# Designing a minibinder for an Acetobacter A/B barrel protein

The target is a stress-response A/B barrel domain-containing protein from Acetobacter. Its binding site spans helical surface, neighboring strands and several loops, mixing nonpolar patches with charged side chains.

Target sequence: MKLKSRVARLVLSASFASLAAFGMSARPVLAAPALSKAAQQVRNEAHITGAARFTAPDFKPGLVRHMVMFRFNPHTTQAERNEVAKRFIALRHLSHRPDGSAPVLSIETGPQISGENADIGLEQAYLVTFRSEGDRNFYVGRPVVSDPRYFDPAHDAFKAFAAPYLEKVVVFDFPVRQAGSTEHHTELLNVQPLHFAVKGRPTNTQTTGCCSHIAKILP

Starting minibinder, 69 residues: MSSEERVDEIAELLRKALESADNKEERKEYFEQISELVKDASDDEFDQVYQRAAREDPDLYEVYLILII

Predicted starting complex, target first:
């Protein structure tokens, strides 16, 4: 009697384990595959808004940072890495709209120097700054915007050049909501040098009137 | 070239690029061929290439990300 009850418990335990294992759907692997929440939102916005407005320089104005990090293919030489960096930085001047205006405000780059071992092998970072989401959208182009009237051919050509040298790319885009004020960050936002840097308060070569009023308003 | 044919060819070239990681000249040639094909690719075609790569092989998905970034 007691022996049978112990065996029955063992069998039930095995049955539960089997049912649990059987109940697990085959992972749709990493089907996660599909699109992240952010990617879905941006693509939906592009579709609803239409490419012309979505890529316009005044579409959602405000500073946007585009962080790009590379892990190189193991056979990529230092000279090849240097050429990738050179061409990436050159986009500051090569990227332009059909009217000649530049979507890119600045590009900064540097090698990986974190000792925390939380870098997943990422070796080189690029920080691209835009004045609006529209400028970011024009620069990024495909796959979000595939109409060639509405994306940057220079960035597109850079992607084609760089691809053979890369093993992994990570991208993180963010609008600047809050700044932990530094000399460098302040210069980029440079709201006051001659005028606002953010959203078209140029350092005002036109100190015409706006400076006195602005000074009264800005604490 | 039909939309399905373009997607198939891009996916095949991505697989060849993955398999040629140790051969820089072959890898460059495959990415150059992909670059020509994607000039005419629509958003829907990119999404199909993405979904095929993501479904078939995690390593192929990583090569796809390199293409689009």
């Amino acid at each position: 009697m007691k022996l049978k009850s112990r065996v029955a418990r063992l069998v039930l335990s095995a049955s539960f384990a089997s049912l649990a294992a059987f109940g697990m759907s085959a992972r749709p692997v990493l089907a996660a595959p599909a699109l992240s929440k952010a990617a879905q939102q941006v693509r939906n916005e592009a579709h609803i808004t239409g490419a012309a407005r979505f890529t316009a320089p005044d579409f959602k104005p405000g500073l946007v940072r585009h962080m790009v990090m590379f892990r190189f293919n193991p056979h990529t030489t230092q000279a090849e890495r240097n050429e990738v960096a050179k061409r990436f930085i050159a986009l500051r001047h090569l990227s332009h709209r059909p009217d000649g205006s530049a979507p890119v405000l600045s590009i900064e780059t540097g090698p990986q120097i974190s000792g925390e071992n939380a870098d997943i092998g990422l070796e080189q970072a690029y920080l691209v700054t835009f004045r609006s989401e529209g400028d970011r959208n024009f620069y990024v182009g495909r796959p979000v915007v595939s109409d060639p009237r509405y994306f940057d051919p220079a960035h597109d050509a850079f992607k084609a050049f760089a691809a053979p040298y890369l093993e992994k790319v990570v991208v993180f885009d963010f609008p600047v909501r809050q700044a932990g004020s530094t000399e460098h960050h302040t210069e980029l936002l440079n709201v006051q040098p001659l005028h606002f840097a953010v959203k078209g308060r140029p350092t005002n070569t036109q100190t015409t009137g706006c400076c006195s009023h602005i000074a009264k308003i800005l604490p | 070239m039909s939309s399905e044919e373009r997607v198939d060819e891009i996916a095949e070239l991505l697989r060849k690029a993955l398999e040629s990681a140790d051969n820089k000249e072959e890898r460059k040639e495959y990415f150059e061929q992909i670059s020509e094909l994607v000039k005419d690719a629509s958003d829907d075609e990119f999404d199909q290439v993405y979904q095929r790569a993501a479904r078939e092989d995690p390593d192929l998905y990583e090569v796809y990300l390199i293409l689009i970034i």

Every structure and binding effect described here is computed rather than measured. Swaps always name binder residues, and each design is compared with the working design, the best one so far.

## Helix 4 and the binder's tail

What does p.Asp57Ser + p.Ile66Leu do to affinity? Binder Asp57 has no lasting target contact, while Ile66, in helix 4, rests against target Ala163, Leu166 and Glu167.

Prediction: It raises computed affinity, and both swaps are kept. Leu66 lies against target Ala163 and Leu166, and binder Lys28 gains packing and a hydrogen bond with target Tyr165. Leucine's different branching may help the binder settle, though neither swap is tested alone.

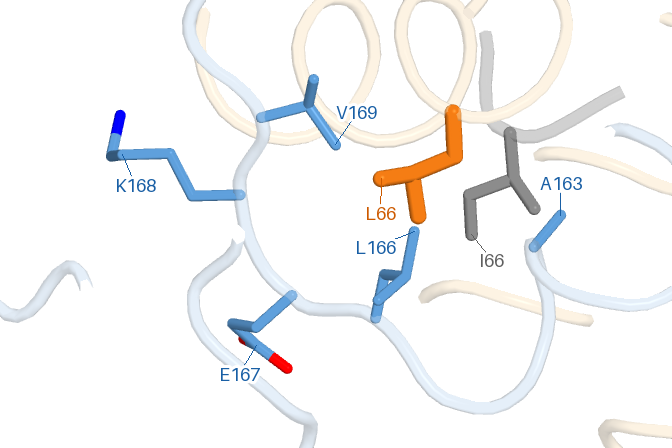
The p.Ile66Leu swap, with the old side chain gray, the new one orange, and target residues including Ala163, Leu166 and Glu167 blue. Dashes in these pictures mark polar contacts in a single prediction; the discussion ignores those that don't recur across predictions.

Which way does affinity move with p.Ile69Phe? At the binder's tail, Ile69 touches target Phe70, Val169 and Val171, and its backbone hydrogen-bonds to target His155.

Prediction: Modelled affinity moves upward, and Phe69 joins the working design. It nestles among target Val68, Phe70, Phe158, Lys159, Leu166 and Val169, with a backbone hydrogen bond to target His66. The larger ring probably fills this mostly nonpolar pocket more completely.

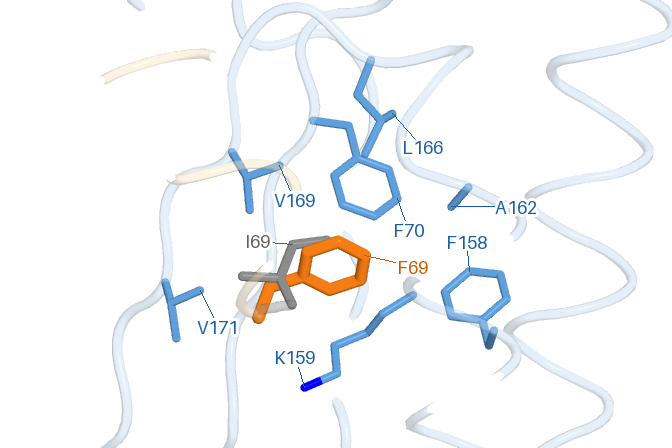
The p.Ile69Phe swap among target Phe70, Phe158, Leu166 and Val169.

## Along helices 2 and 3

Does p.Ser20Glu + p.Arg55Trp improve binding, or is it a liability? Binder Ser20, in helix 1, makes no consistent contact, and Arg55, in helix 3, leans on target Leu30.

Prediction: It is a predicted liability and is dropped. Glu20 finds no partner, and Trp55 lies against target Pro28 instead. These contacts do not clearly explain the loss.

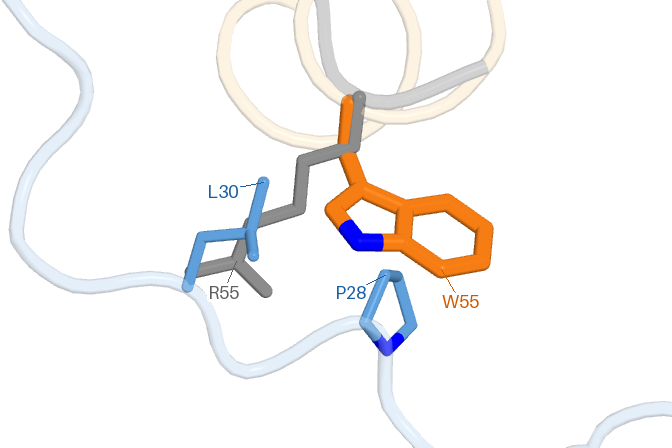
The p.Arg55Trp swap near target Pro28 and Leu30, with the old binder overlaid on the new pose.

True or false: p.Asp22Gly + p.Ser35Phe would boost affinity. Binder Asp22, in a loop, hydrogen-bonds to target His75, while Ser35, in helix 2, only grazes target Ala160.

Prediction: True, computed affinity goes up, and both swaps carry forward. Gly22 merely brushes target His75, but Phe35 covers target Lys159, Ala160 and Ala163. The small alanines plausibly leave room for a ring to lie against the target helix, outweighing the lost hydrogen bond.

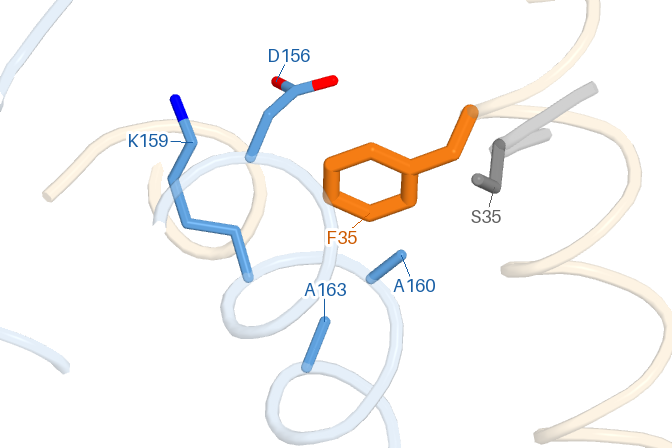
The p.Ser35Phe swap beside target Lys159, Ala160 and Ala163.

Suppose p.Arg55Lys is introduced: what happens to binding? Binder Arg55 now only skims target Leu30 and Ala32.

Prediction: Expected binding stays about level, and the working design keeps arginine. Lys55 lightly touches target Ala32. Trading one positive side chain for another probably matters little at such a loose edge.

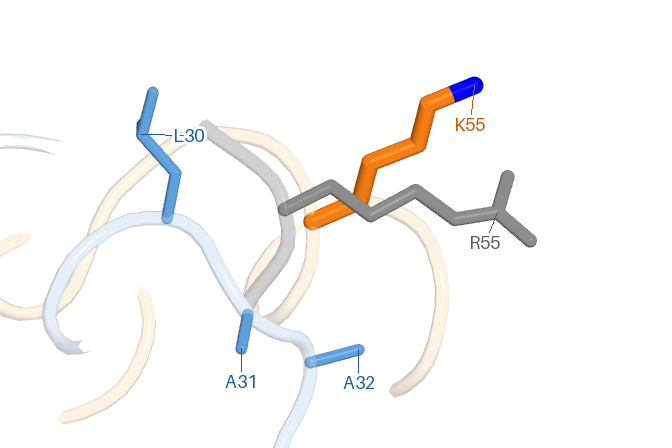
The p.Arg55Lys swap near target Leu30, Ala31 and Ala32.

## The target helix and its flanking loops

What does p.Phe46Arg + p.Leu66Arg do to affinity? Binder Phe46, in helix 3, sits on target Pro143, and Leu66 now lies along target Leu166, Glu167 and Lys168.

Prediction: It lowers computed affinity sharply, so neither swap stays. Arg46 presses against the similarly charged target Arg142, while Arg66 hydrogen-bonds to the backbone of target Leu166 and Glu167. The binder shifts, and its Arg27 and Phe69 lose hydrogen bonds to target Leu166 and His66, respectively. Repulsion and the cost of burying charge may both contribute.

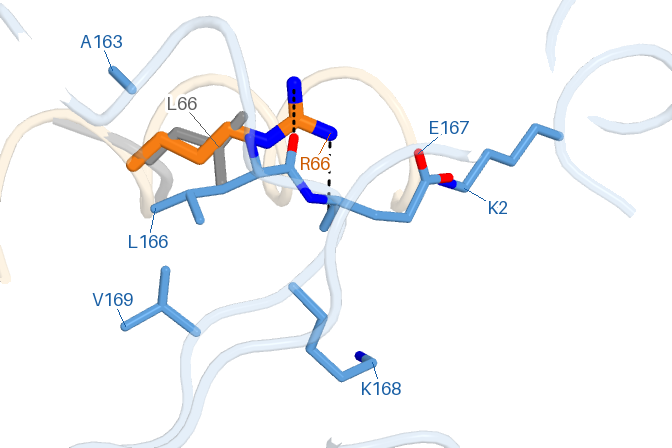
The p.Leu66Arg swap beside target Leu166, Glu167 and Lys168.

Which way does affinity move with p.Phe35Leu? The binder's ring spans target Lys159, Ala160 and Ala163.

Prediction: Modelled affinity moves far downward, and Phe35 stays. Leu35 reaches only target Ala160. The backbones of binder Lys39 and Phe69 also lose hydrogen bonds to target Arg142 and His66, respectively. This lone swap suggests that being nonpolar is not enough here, and that the broad, flat ring matters.

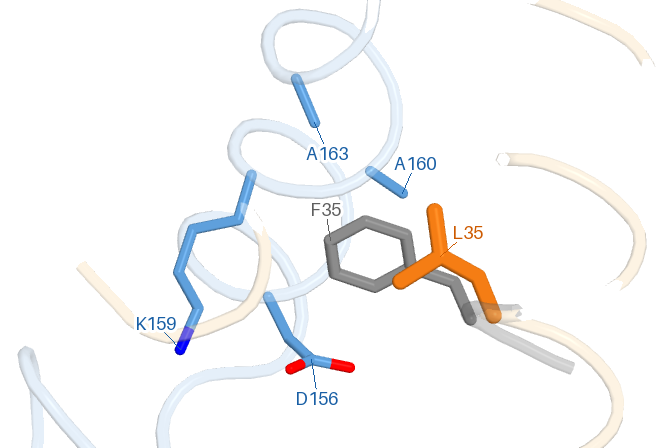
The p.Phe35Leu swap facing target Lys159, Ala160 and Ala163.

Does p.Arg27Glu + p.Tyr50Trp help binding or hinder it? Binder Arg27, in helix 2, rests on target Pro164 and hydrogen-bonds to the target backbone there and at Leu166. Binder Tyr50, in helix 3, bonds to the backbone of target Pro33.

Prediction: It is a large predicted liability and is discarded. Glu27 scarcely reaches target Asn73 and Pro164, while Trp50 meets target Pro33 and Leu35. Glutamate cannot donate hydrogen bonds to backbone carbonyls as arginine does, a likely cost despite a new salt bridge between binder Asp47 and target Arg43.

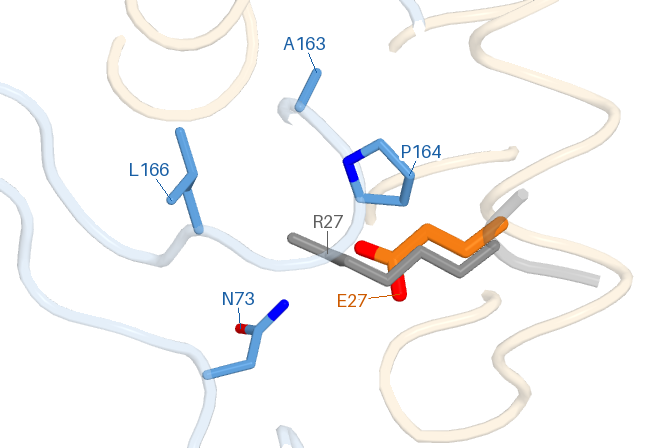
The p.Arg27Glu swap near target Asn73, Pro164 and Leu166.

True or false: p.Lys24Arg + p.Leu66Ile would strengthen binding. Binder Lys24, in helix 2, forms a salt bridge with target Glu80 and a hydrogen bond to the backbone of target His75. Binder Leu66 contacts target Leu166, Glu167 and Lys168.

Prediction: False; computed affinity goes down, and the working design stands. Arg24 keeps the salt bridge but loses target His75, and Ile66 trades target Lys168 for Ala163. Either change could be responsible, though the result fits the earlier gain with leucine.

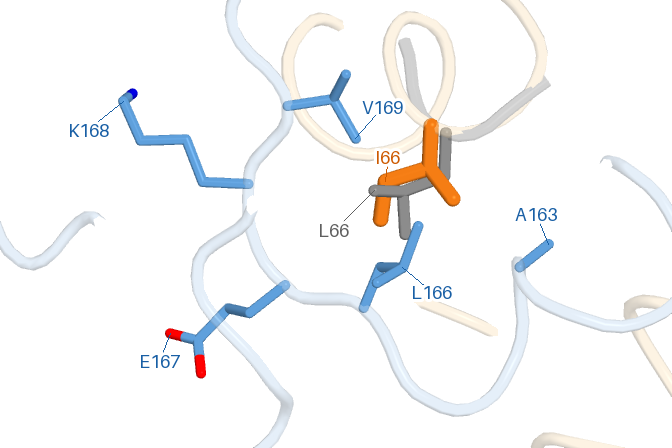
The p.Leu66Ile swap against target Ala163, Leu166, Glu167 and Lys168.

What happens to binding if p.Phe35Ala + p.Ile68Val is introduced? Binder Phe35 covers target Lys159, Ala160 and Ala163, and Ile68, in the tail, touches target Pro143.

Prediction: Expected binding decreases, and the pair is set aside. Val68 still meets target Pro143, but Ala35 hardly reaches target Ala160, and the binder repositions. Losing the ring is the likelier cause. The drop is smaller than with Leu35, however, so size alone does not explain this position.

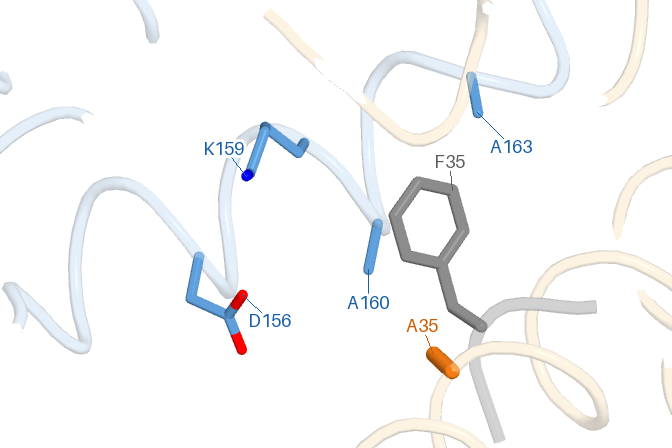
The p.Phe35Ala swap opposite target Lys159, Ala160 and Ala163.

## The nonpolar pocket and the face of helix 2

What does p.Ala21Pro + p.Lys28Gln + p.Arg55Tyr + p.Phe69Leu do to affinity? Binder Ala21 brushes target Asn73 and His75, and binder Arg55 skims target Leu30 and Ala32. Binder Lys28 lies against target Pro164 and Tyr165, while Phe69 fills the nonpolar pocket.

Prediction: It lowers modelled affinity, and none is kept. Pro21 stays peripheral, Gln28 keeps the hydrogen bond to target Tyr165 without packing there, and Tyr55 meets target Pro28. Leu69 loses target Val68 and Leu166, so an underfilled pocket is one plausible contributor.

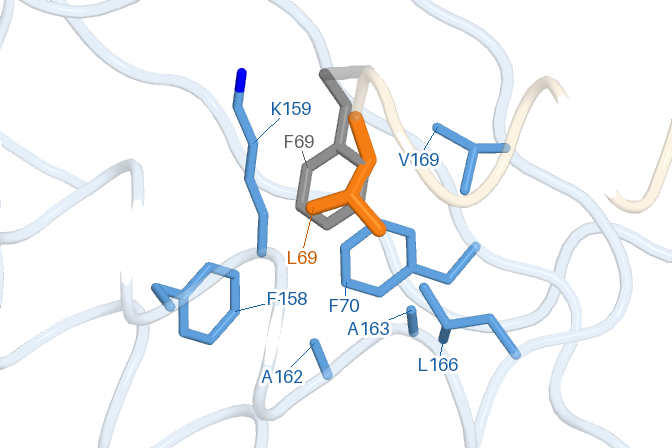
The p.Phe69Leu swap among target Phe70, Phe158, Leu166 and Val169.

Which way does affinity move with p.Lys24Glu + p.Lys28Ser + p.Phe35Ile + p.Lys39Glu? Along binder helix 2, Lys24 pairs with target Glu80, Lys28 bonds to target Tyr165, Phe35 covers the alanine patch, and the Lys39 backbone bonds to target Arg142.

Prediction: Computed affinity falls steeply, and the swaps are dropped. The binder cannot be placed reliably, so its new contacts are unknown. Repulsion between Glu24 and target Glu80, along with the missing ring, may play a part.

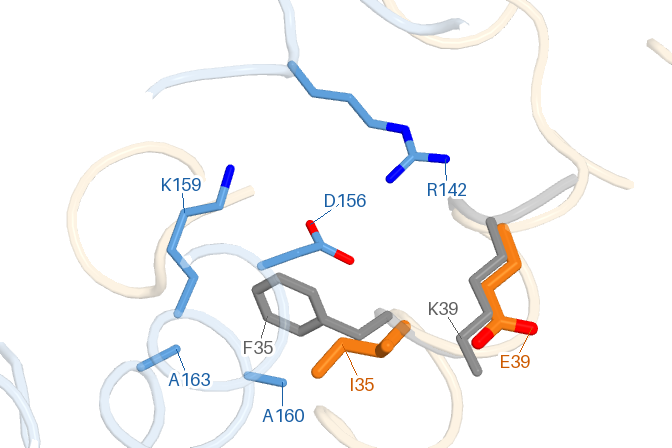
The p.Phe35Ile + p.Lys39Glu swaps overlaid on the earlier design's pose, near target Arg142, Lys159, Ala160 and Ala163.

Does p.Gly22Tyr + p.Phe31Val improve binding, or is it a liability? Binder Gly22 grazes target His75, and Phe31, in helix 2, rests on target Ala163 and Pro164.

Prediction: It is a severe predicted liability and is not adopted. Tyr22 meets target Pro74 and His75, and Val31 keeps the ring's partners. However, binder Arg27 loses its hold on target Pro164, and binder Phe46 slips from target Pro143 to Arg142. The smaller valine may support neighboring contacts less well.

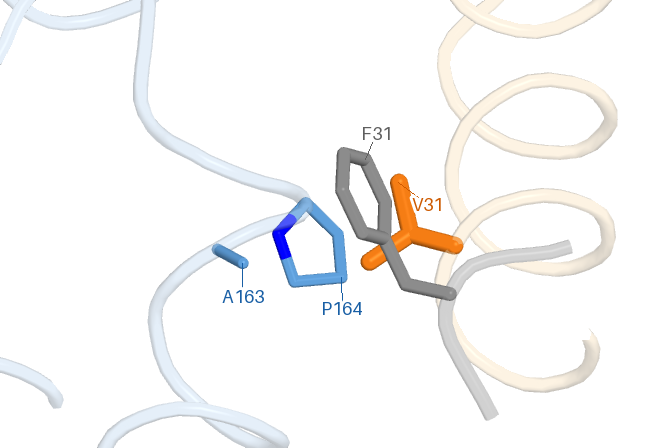
The p.Phe31Val swap beside target Ala163 and Pro164.

True or false: p.Phe31Leu + p.Glu62Arg would raise affinity. Binder Phe31 touches target Ala163 and Pro164, while Glu62, in helix 4, forms a salt bridge with target Lys168.

Prediction: False; modelled affinity drops greatly, leaving the working design unchanged. Leu31 retains the same partners, but Arg62 has no stable contact, and binder Arg27 again stops packing against target Pro164. The broken salt bridge and the lost ring could each matter.

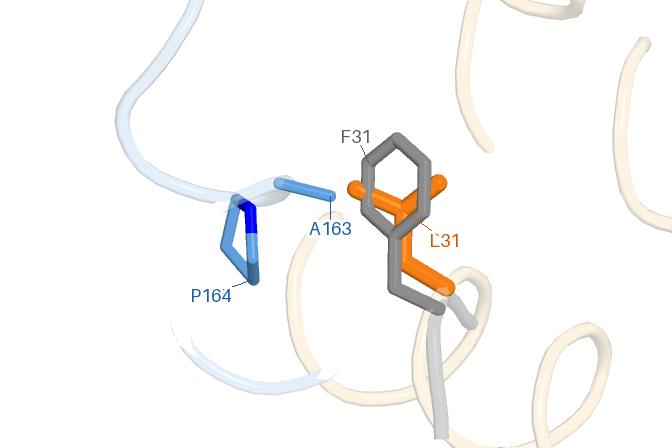
The p.Phe31Leu swap beside target Ala163 and Pro164.

## Polar contacts around the site

Suppose p.Asp43Thr + p.Glu62Asp is introduced: what happens to binding? Binder Asp43, in helix 3, hydrogen-bonds to target Ser146, and binder Glu62 pairs with target Lys168.

Prediction: Expected binding increases, and both swaps are kept. Thr43 touches target Arg43 and hydrogen-bonds to the backbone of target Pro143, while Asp62 preserves the salt bridge. Binder Asp47 gains its own salt bridge with target Arg43, suggesting that helix 3 sits more favorably.

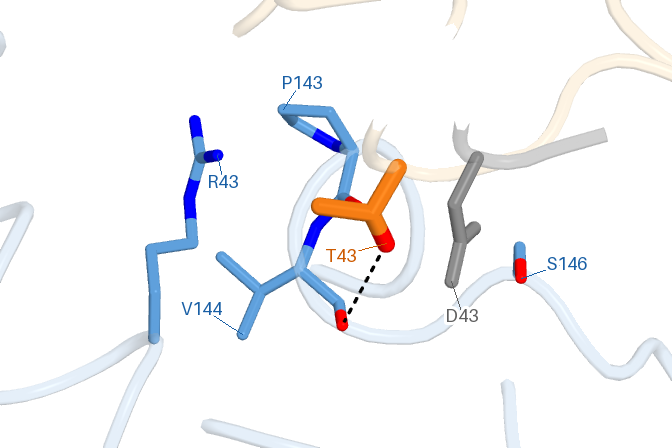
The p.Asp43Thr swap near target Arg43, Pro143 and Ser146.

What does p.Ala21Ser + p.Tyr50Gln + p.Pro58Asp + p.Leu65Asn do to affinity? Binder Ala21, in a loop, skims target Asn73 and His75. Binder Tyr50 now rests on target Pro33 and Leu35 and bonds to the backbone of target Ala34. In binder helix 4, Pro58 has no lasting partner and Leu65 grazes target Val169.

Prediction: It raises computed affinity, and all four carry forward. Ser21 hydrogen-bonds to target Asn73, Gln50 and Asp58 make no persistent contact, and Asn65 still just brushes target Val169. The serine hydroxyl may help, but with the tyrosine's contacts lost, the gain is only partly explained.

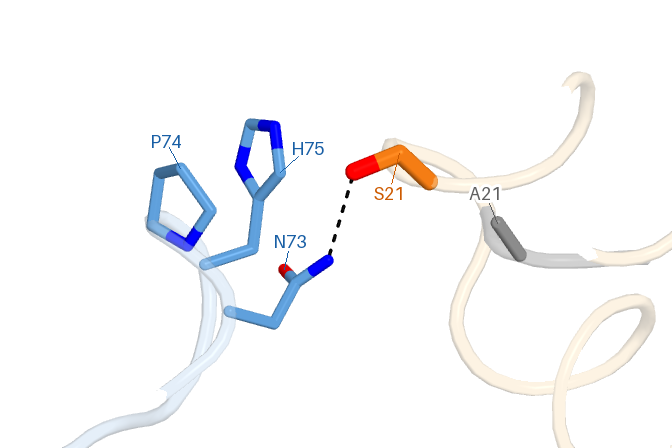
The p.Ala21Ser swap beside target Asn73, Pro74 and His75.

Which way does affinity move with p.Arg27Trp + p.Leu66Asn? Binder Arg27 bonds to the backbone of target Pro164 and Leu166, and binder Leu66 lies along target Leu166 through Val169.

Prediction: Modelled affinity moves downward, and neither swap is kept. Trp27 holds only target Pro164, while Asn66 hydrogen-bonds to the backbone of target Ala163 and Leu166. Binder Ser21 and Lys28 lose target Asn73 and Tyr165, respectively. The new bonds apparently fail to repay the lost contacts.

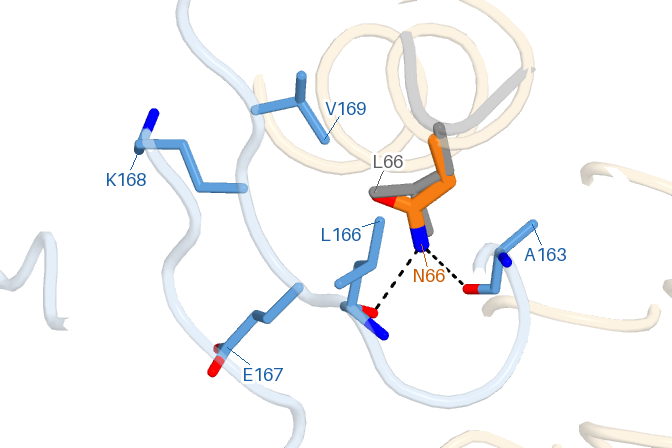
The p.Leu66Asn swap near target Ala163, Leu166 and Val169.

## The whole interface

The best design is the one completed by p.Ala21Ser + p.Tyr50Gln + p.Pro58Asp + p.Leu65Asn. It also carries Gly22, Phe35, Thr43, Ser57, Asp62, Leu66 and Phe69 from earlier swaps. Its interface is modelled with confidence, and it is predicted to bind far better than the starting design.

Final sequence: MSSEERVDEIAELLRKALESSGNKEERKEYFEQIFELVKDASTDEFDQVQQRAARESDDLYDVYNLLIF

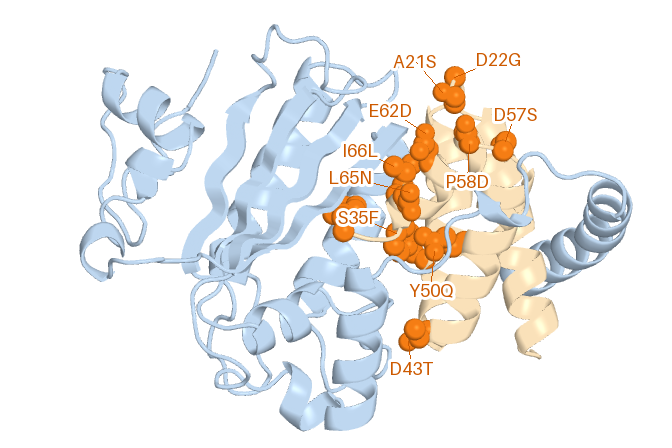
The final complex, with the target pale blue, the binder pale orange, and side chains that differ from the start as orange spheres.

The predictions favor aromatic rings on the target's nonpolar surfaces. The clearest cases, each isolated by a single swap, are binder Phe69 in the pocket around target Phe70 and Phe158, and binder Phe35 over target Ala160 and Ala163. Combined swaps suggest also keeping binder Phe31 against target Pro164, Phe46 against target Pro143, and Leu66 along target Leu166 through Val169.

Around this core, again judging from combined swaps, the predictions favor complementary polar groups on the binder: Lys24 for target Glu80, Arg27 for the target backbone, Lys28 for target Tyr165, and an acid at position 62 for target Lys168. Small hydroxyl side chains at binder positions 21 and 43 accompany predicted gains.

The predictions argue against replacing the binder's core rings with smaller aliphatic side chains, putting polar or charged groups at its position 66, or giving up its Arg27 hydrogen bonds. They also disfavor designs that bring like charges toward target Glu80, Arg142 or Lys168.